An arginine on a helix, and the antibody around it

The most distinctive feature of this site is an arginine on a target helix, held by three light-chain residues: an aspartate that answers its charge, and a tyrosine and a phenylalanine that lie against it. The target is a tautomerase enzyme from Lactobacillaceae, and the binder is an antibody Fv, one heavy-chain and one light-chain variable domain. Every structure and outcome here is computed, and no experiment has yet tested any of them.

Target sequence: MPLLRFDLYKAGWEDKSRVKQLLDLSYEVMRETFGAPEGDRYQIVSYHEPEDFIMADTGLGFTRTNQFISLSVRTRPRTTEQKENFYRELVARIHSDLGIDPQDVMINLVSNTDEDWSFGLGKAQFLTGDL

Starting design, heavy chain then light chain: VH: QVQLTESGPGLVAPSQSLSITCTVSGFSLTISGVHWVRQPPGKGLEWLVVIYSYDNKFYNSALKSRLSISKDNSKSQVFLKMNSLQTDDTAMYYCARDLAMEYWGQGTTLTVSS VL: DIELTQSPATLSVTPGDSVSLSCRASQSVGFLFHWYQQKSHESPRLLIKYADLLLSGIPSRFSGSGSGTDFTLSINSVETEDFGMYFCQQSMQQTRTFGGGTKLEIK

Computed backbone of the complex, before any changes:
């Protein structure tokens, strides 16, 4: 049940067909590397003006452009190997399919547990046995 | 399971056109791209072309004028066409799934001979 | 196009030897670099993707290293099943290229 949040510069992502491509390829990479079932897809996109979206190069010497992608992922635990595969596969796929430089992709992954999810009705469905 | 299978004419005369088909299963062409790669007898691998899931196409620079690629998502087929064949186009032709080409077909042999 | 130069062209070894195969790119490919093995009468087999990520099912005696322009495939204690051709390939450009190959053969 990974939840993916994409934060994008509005000016660099005006072509919504490219946003659709990003969402589709990210879903496939997430499924393959994290083993999620088909159709297990939760994605949010937010668009920002430059004054509201300040992304440093982290002292790593990167050149960031208006094609920059900040991806936040919340999910129950994955192994280090699964996470590293996700980072490399996703960046490689974004580069090949969308032409975006690897320096423009930042990924932050937050692991949580069964009790941290409520999908609706005020229930923790991983705890009730509904999931 | 992911499978790719090439089919083609086998033998073609010089100056004619090649048409070969890659039939895929275990994945969707709306999700993954497909490459064509050839290997002349006793020689190395030569990348030819890729078609991506959103129909973006990129060609080997030296062969671009003779190549075309298309696909039919509903039939799970990718089609390669190469015009103006010469004897040095004799090779094994493979299709492979992008990205790092983890999955390859068995290949189909093309012989260009009169 | 990015040219990949593999060396040596042929490497003759005895089973049990450890070997390194080199591939150099004419310009940086970052981590978008891959190694393939091809045995006689077979399709190429992906061994390593993204310079150093060993594919599932590939023996741990294989490893990859490098980034940018200089890449190495290492085989610790070569086994008889390892003889064949080895190709490098870059995916940094949309126009992919392969190296010319290194033949690993029995001495």
């Amino acid at each position: 049940m990974p939840l993916l949040r994409f934060d994008l510069y509005k000016a660099g992502w005006e072509d919504k067909s490219r946003v659709k491509q990003l969402l589709d390829l990210s879903y496939e990479v997430m499924r393959e590397t994290f083993g999620a079932p088909e159709g297990d897809r939760y994605q949010i996109v937010s668009y920002h003006e430059p004054e509201d979206f300040i992304m440093a190069d982290t002292g790593l010497g990167f050149t960031r452009t208006n094609q920059f992608i900040s991806l936040s992922v919340r999910t129950r635990p994955r192994t280090t190997e699964q996470k590293e595969n996700f980072y490399r596969e996703l960046v490689a796929r974004i580069h090949s399919d969308l032409g975006i430089d690897p320096q423009d992709v930042m990924i932050n992954l937050v692991s949580n547990t069964d009790e941290d999810w409520s999908f609706g009705l005020g229930k923790a469905q991983f705890l009730t046995g509904d999931l | 399971q992911v499978q790719l299978t090439e089919s083609g004419p086998g033998l073609v005369a010089p100056s004619q056109s090649l048409s070969i088909t890659c039939t895929v299963s275990g994945f969707s062409l709306t999700i993954s791209g497909v490459h064509w790669v050839r290997q002349p007898p006793g020689k190395g691998l030569e990348w030819l072309v890729v078609i991506y899931s959103y129909d973006n196409k990129f060609y080997n620079s030296a062969l671009k004028s003779r190549l075309s690629i298309s696909k039919d998502n509903s039939k799970s087929q990718v089609f390669l066409k190469m015009n103006s064949l010469q004897t040095d186009d004799t090779a094994m032709y493979y299709c492979a799934r992008d990205l790092a080409m983890e999955y390859w077909g068995q290949g189909t042999t093309l012989t260009v001979s009169s | 196009d990015i040219e990949l130069t593999q060396s040596p062209a042929t490497l003759s070894v005895t089973p049990g030897d450890s070997v390194s195969l080199s591939c150099r790119a004419s310009q940086s490919v970052g981590f978008l670099f891959h190694w393939y093995q091809q045995k006689s009468h077979e399709s190429p087999r992906l061994l390593i993707k993204y310079a150093d990520l060993l594919l599932s099912g590939i023996p741990s005696r294989f490893s990859g290293s490098g980034s940018g322009t200089d890449f190495t495939l290492s085989i610790n204690s070569v086994e008889t099943e390892d003889f064949g051709m080895y190709f490098c390939q870059q995916s940094m450009q949309q126009t992919r290229t392969f190296g010319g190959g290194t033949k690993l053969e029995i001495k």

Residues are numbered sequentially along each chain, not by an antibody scheme. The arginine is target Arg88. In the starting model, light-chain Asp52 forms a salt bridge with it, while light-chain Tyr50 and Phe31 pack against it. Light-chain Lys49 pairs with the neighbouring Glu89. The heavy chain covers the acidic side of the site, where Asp24, Glu28 and Asp97 lie. Each trial below changes two residues of the working design, the best one found so far.

The first trial combines heavy-chain Tyr52Phe + light-chain Arg96Asn. In silico, the variant's affinity declines relative to the working design, which stays unchanged. Tyr52, in CDR-H2, packs against target Ser96 and Asp97, and Arg96, in CDR-L3, only grazes Ser96. Neither replacement is placed with confidence, so the contacts cannot say which swap does the harm, or why.

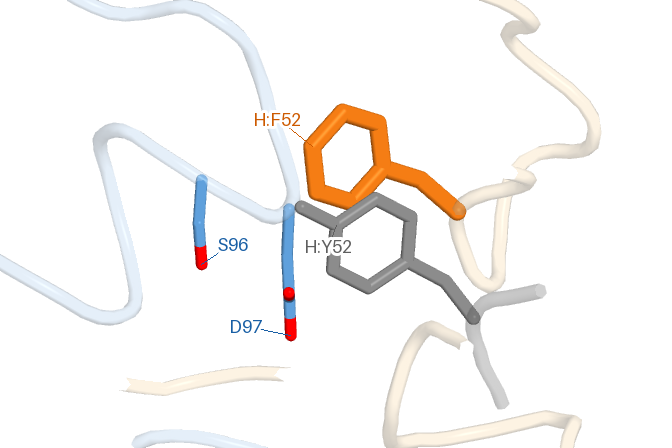
Heavy-chain Tyr52Phe near target Ser96 and Asp97, with the old side chain in gray, the new one in orange and the target's residues in blue. Throughout, dashed lines are the polar contacts of just the one model drawn; some don't hold up in repeat predictions, and the text doesn't count them.

Next come two heavy-chain swaps, Ile31Thr + Tyr54Ser, and their predicted consequence is that binding worsens by a large margin. The working design is kept. Ile31, in CDR-H1, rests on target Glu28 while its backbone hydrogen-bonds to Arg93. Tyr54, in CDR-H2, covers Gln21 and hydrogen-bonds to Asp24. The model has no reliable position for either new residue. Both are smaller than what they replace, so lost contact surface is a reasonable inference.

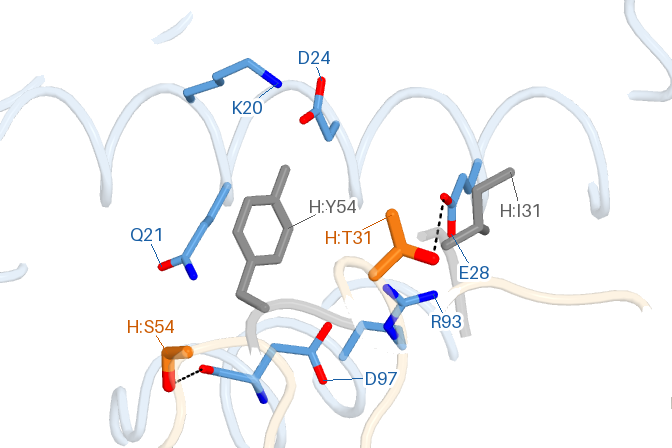
Heavy-chain Ile31Thr and Tyr54Ser, with target Lys20, Gln21, Asp24, Glu28, Arg93 and Asp97.

The following trial pairs heavy-chain Gly33Gln + Tyr52Leu. According to the prediction, this variant binds the target far better than the working design, and it becomes the new one. Gly33, in CDR-H1, had no steady contact; Gln33 hydrogen-bonds to target Ser96 and Asp97. Leu52 now just brushes those two residues, which Tyr52 used to cover. Nearby, heavy-chain Leu99 shifts from Arg93 to Ser96, and heavy-chain Asp98 no longer sits close to the like-charged Asp97. A polar amide plausibly suits a serine beside an acid better than bare glycine does, though the two swaps are not separated.

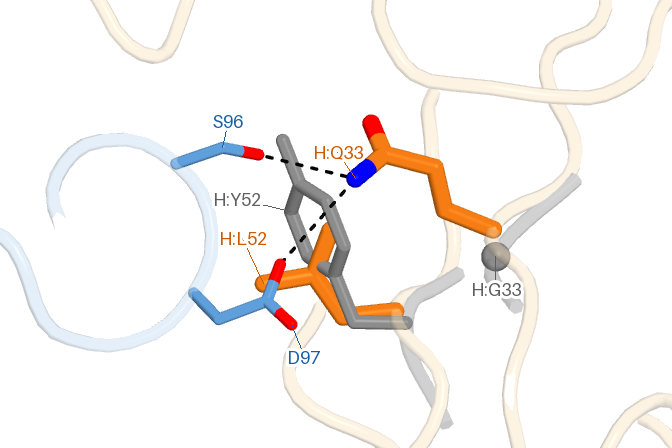
Heavy-chain Tyr52Leu and Gly33Gln beside target Ser96 and Asp97.

Heavy-chain Val34Ile + Tyr54Ser is tried on that design. In silico, affinity declines, and neither swap is carried forward. Position 34 has no steady target contact before or after. At position 54, the tyrosine's hydrogen bonds to target Lys20 and Asp24 disappear, and its packing on Gln21 shrinks to a light touch. Serine is probably too short to do tyrosine's work here, which would also fit the earlier trial containing this swap.

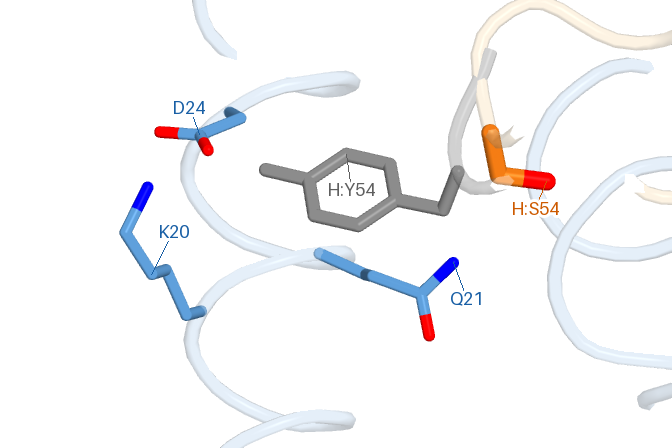
Heavy-chain Tyr54Ser, with target Lys20, Gln21 and Asp24.

Two light-chain swaps follow, Phe31Leu + Leu53Met, and the model expects binding to worsen. The working design stands. Phe31, in CDR-L1, packs on target Arg88, Val91 and Ala92, whereas Leu31 keeps only a faint contact with Arg88. Met53, in CDR-L2, does improve on its predecessor, packing on Asn85 and Arg88. That gain evidently does not make up the deficit, perhaps because leucine lacks the broad aromatic face that phenylalanine offers the helix.

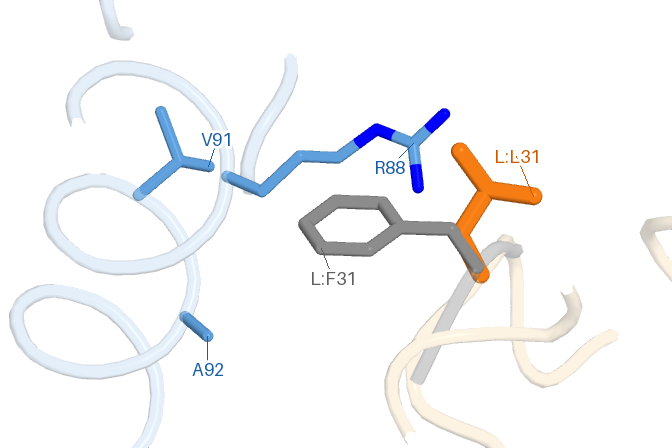
Light-chain Phe31Leu against target Arg88, Val91 and Ala92.

Now heavy-chain Leu99Val is combined with light-chain Gly30Asn. According to the prediction, the variant binds better than the working design and replaces it. In CDR-H3, Leu99 packed on target Ala92 and Ser96, while Val99 packs on Arg93. Asn30, in CDR-L1, makes slight contact with Pro102, where glycine had no steady contact. Changes appear elsewhere too: heavy-chain Arg97 forms a salt bridge with Glu32, light-chain Phe31 reaches Pro102, and light-chain Leu53 packs on Arg88. The new pairing of opposite charges probably helps, but which swap brings it about is unresolved.

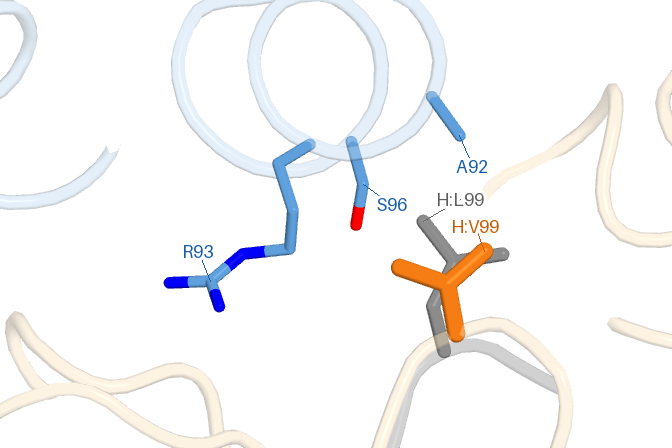
Heavy-chain Leu99Val, with target Ala92, Arg93 and Ser96.

Heavy-chain Glu102Ala + light-chain Gln94Asn is the next pair. In silico, affinity improves over the working design, so both swaps are kept. Position 102, in CDR-H3, has no steady target contact with either residue. In CDR-L3, the side chain of Gln94 hydrogen-bonds to the backbone of target Ser96; Asn94 keeps that bond and adds another to Ser96. Light-chain Lys49 also gains a hydrogen bond to Asn85. The extra polar contacts may account for the improvement, although an effect of removing the glutamate's charge cannot be excluded.

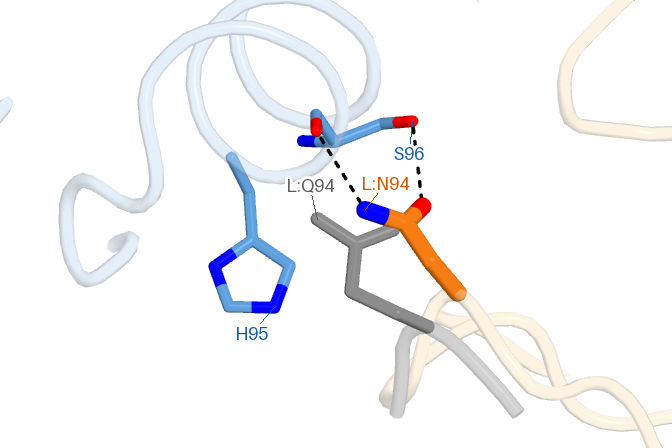
Light-chain Gln94Asn near target His95 and Ser96.

Heavy-chain Ile31Tyr + light-chain Tyr50Leu comes next, and the predicted effect is that binding worsens greatly. The working design is retained. Tyr31 packs on target Asp24, giving up both Glu28 and the backbone hydrogen bond to Arg93. In CDR-L2, Leu50 still packs on Arg88, Glu89 and Ala92 and keeps its backbone bond to Arg88, but the hydrogen bond to Glu89 is gone, as expected of a side chain with no polar group. The salt bridge from heavy-chain Arg97 to Glu32 also vanishes, while light-chain Arg96 gains a hydrogen bond to Ser96.

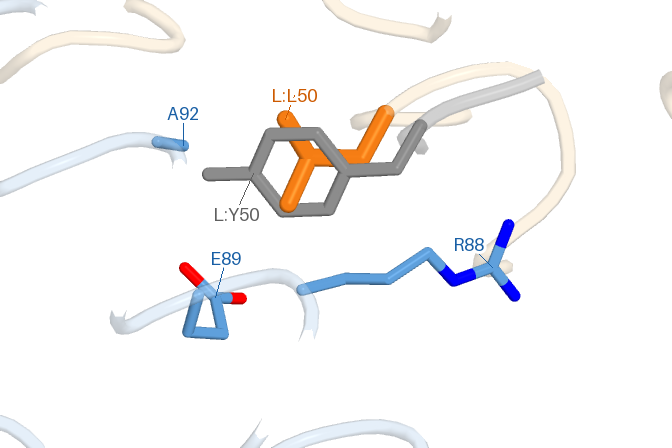
Light-chain Tyr50Leu, with target Arg88, Glu89 and Ala92.

The same light-chain position changes again in heavy-chain Tyr54Leu + light-chain Tyr50Trp. According to the prediction, this variant binds far worse than the working design, which remains in place. Leu54 still packs on target Gln21 but loses the hydrogen bond to Asp24, which a hydrocarbon side chain cannot make. Trp50 keeps the packing and the bond to Glu89, yet its backbone no longer bonds to Arg88. Light-chain Lys49 and Leu53 also lose their contacts with Asn85 and Glu84.

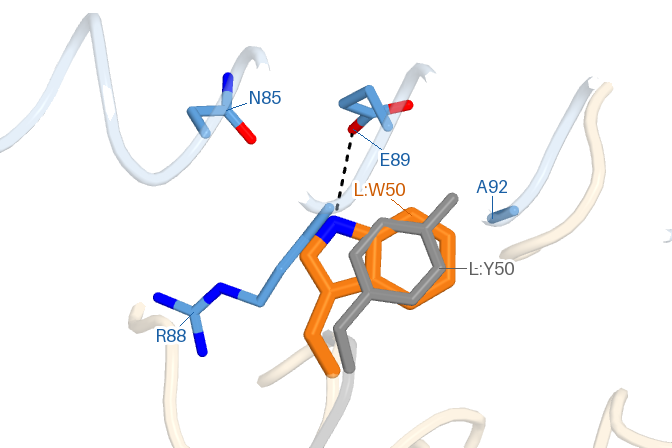
Light-chain Tyr50Trp, with target Asn85, Arg88, Glu89 and Ala92.

Light-chain Leu53Trp + Asn94Ile is tried next. In silico, the variant's affinity falls far below that of the working design, and nothing is carried forward. Trp53 packs on target Asn85, Arg88 and Glu89, though no longer on Glu84. Ile94 merely skims Ser96, and both of asparagine's hydrogen bonds there are lost, which follows from isoleucine's nonpolar side chain. Tyr50's backbone bond to Arg88 and Lys49's bond to Asn85 go as well, so the larger residue at 53 does not rescue the pair.

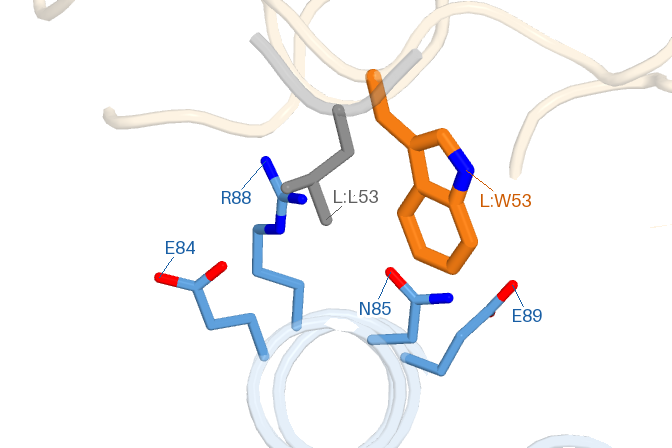
Light-chain Leu53Trp, with target Glu84, Asn85, Arg88 and Glu89.

With heavy-chain Arg97Thr + light-chain Leu32Phe, binding is predicted to worsen, and the working design holds its place. Arg97, in CDR-H3, forms the salt bridge with target Glu32; Thr97 has no steady contact. In CDR-L1, Phe32 retains Leu32's packing on Ala92 and His95 and adds Pro102. Losing the only charge that answers Glu32 is the likelier cause, but the two swaps were not tested apart.

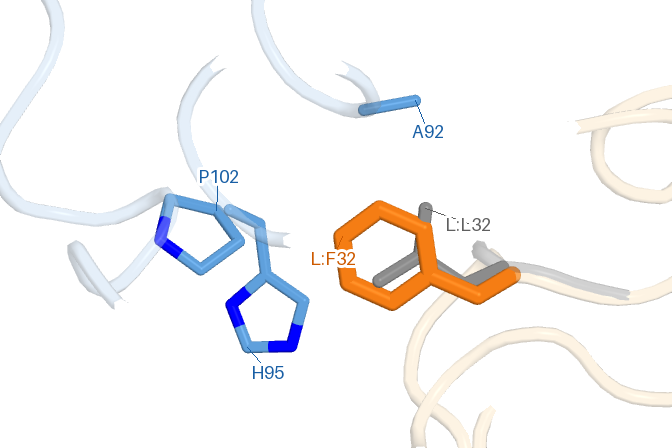
Light-chain Leu32Phe, with target Ala92, His95 and Pro102.

Heavy-chain Asp98Val + light-chain Tyr50His follows. According to the prediction, this variant binds far worse than the working design, so both swaps are dropped. Val98 removes a negative charge that sits near target Glu32, but makes no steady contact of its own. His50 keeps the hydrogen bonds to Arg88 and Glu89 and loses only the packing on Ala92. These modest changes do not explain so large a predicted drop.

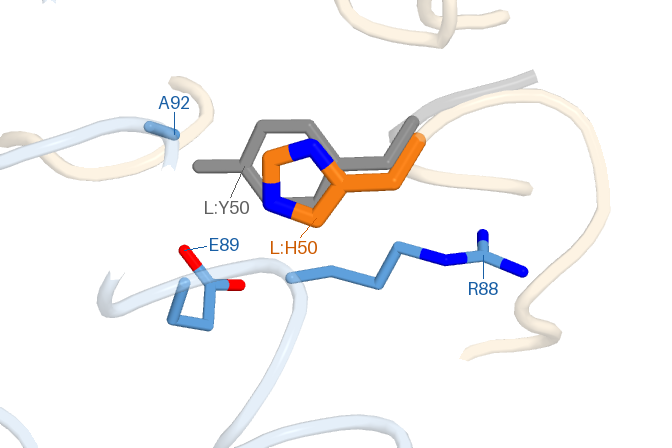
Light-chain Tyr50His, with target Arg88, Glu89 and Ala92.

Heavy-chain Tyr54Lys + Val99Glu is next. In silico, affinity declines, and the working design is unchanged. Lys54 hardly meets target Asp24, despite its opposite charge, and the packing on Gln21 is lost. Glu99 stays on Ala92 and hydrogen-bonds to Ser96, but leaves Arg93. Meanwhile heavy-chain Gln33 loses its hydrogen bonds to Ser96 and Asp97. Bringing another acid near Asp97 may be unfavorable, though either swap could be responsible.

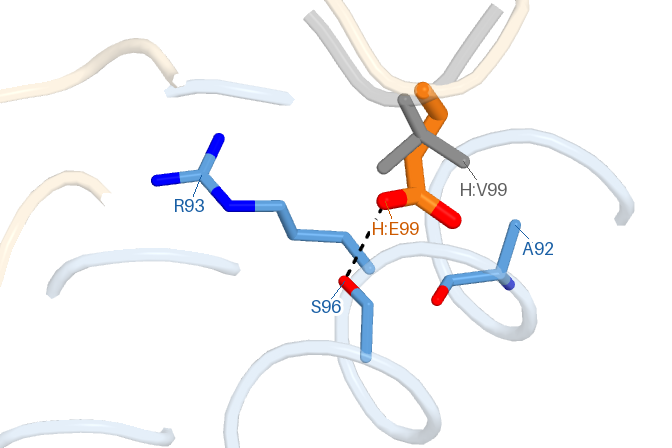
Heavy-chain Val99Glu, with target Ala92, Arg93 and Ser96.

Light-chain Phe31Pro + Leu54Ile is also tried, and the model predicts that binding worsens greatly. The working design is kept. Pro31 still packs on target Pro102 but abandons Arg88 and Val91, a plausible result of swapping a large aromatic ring for a small one. Ile54 loses only a marginal touch on Glu81. Light-chain Lys49 and Leu53 also lose their contacts with Asn85 and Glu84.

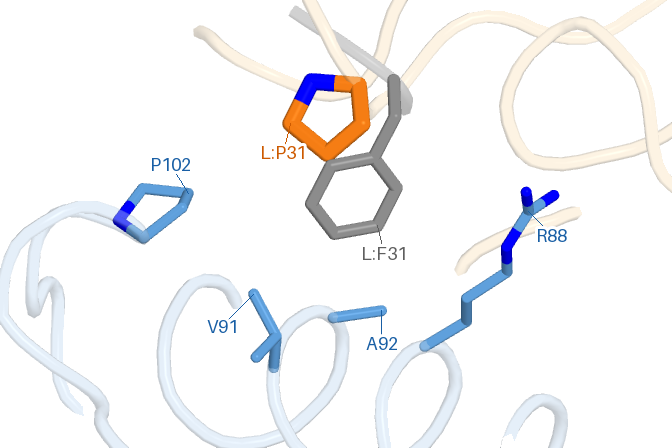
Light-chain Phe31Pro, with target Arg88, Val91, Ala92 and Pro102.

The overall best is therefore the design that took on heavy-chain Glu102Ala + light-chain Gln94Asn, on top of heavy-chain Gly33Gln, Tyr52Leu and Leu99Val and light-chain Gly30Asn. It is predicted to bind far better than the starting design.

Final design, heavy chain then light chain: VH: QVQLTESGPGLVAPSQSLSITCTVSGFSLTISQVHWVRQPPGKGLEWLVVILSYDNKFYNSALKSRLSISKDNSKSQVFLKMNSLQTDDTAMYYCARDVAMAYWGQGTTLTVSS VL: DIELTQSPATLSVTPGDSVSLSCRASQSVNFLFHWYQQKSHESPRLLIKYADLLLSGIPSRFSGSGSGTDFTLSINSVETEDFGMYFCQQSMQNTRTFGGGTKLEIK

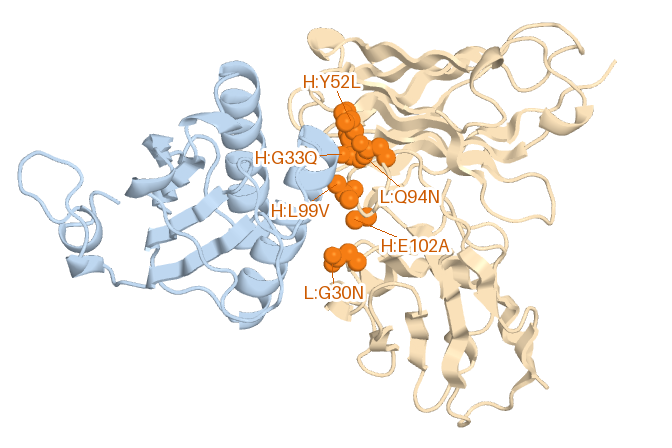
The whole final complex, with the target in pale blue, the binder in pale orange and the side chains that differ from the start as orange spheres.

What the predictions favor is a binder that treats this site as a charged, polar helix surface with a few greasy patches. Around target Arg88 and Glu89, they favor light-chain Asp52 and Lys49 for charge pairing, and a tyrosine at light-chain 50 that both packs and hydrogen-bonds. Leucine, tryptophan and histidine there all came in pairs predicted to be far worse, so the position looks demanding, even if no trial isolates it. Light-chain 31 appears to want a large aromatic, since leucine and proline both gave up contact with the helix.

Around Ser96 and Asp97, short polar side chains that can hydrogen-bond look best: glutamine at heavy-chain 33 and asparagine at light-chain 94. On the acidic side, tyrosine at heavy-chain 54 can cover Gln21 and still bond to Asp24; serine, leucine and lysine each lost part of that, in pairs that were all predicted to be worse. Arginine at heavy-chain 97 suits Glu32, and a small hydrophobic residue at heavy-chain 99 fits beside Ala92 and Arg93.

The things to avoid are nonpolar replacements where a hydrogen bond is being made, small residues where a tyrosine or phenylalanine covers the helix, and the assumption that more packing always helps, since larger side chains at light-chain 32 and 53 did not save their pairs. Removing the like charge at heavy-chain 98 did not rescue its pair either. Because every trial changed two residues at once, these remain leanings to test one swap at a time.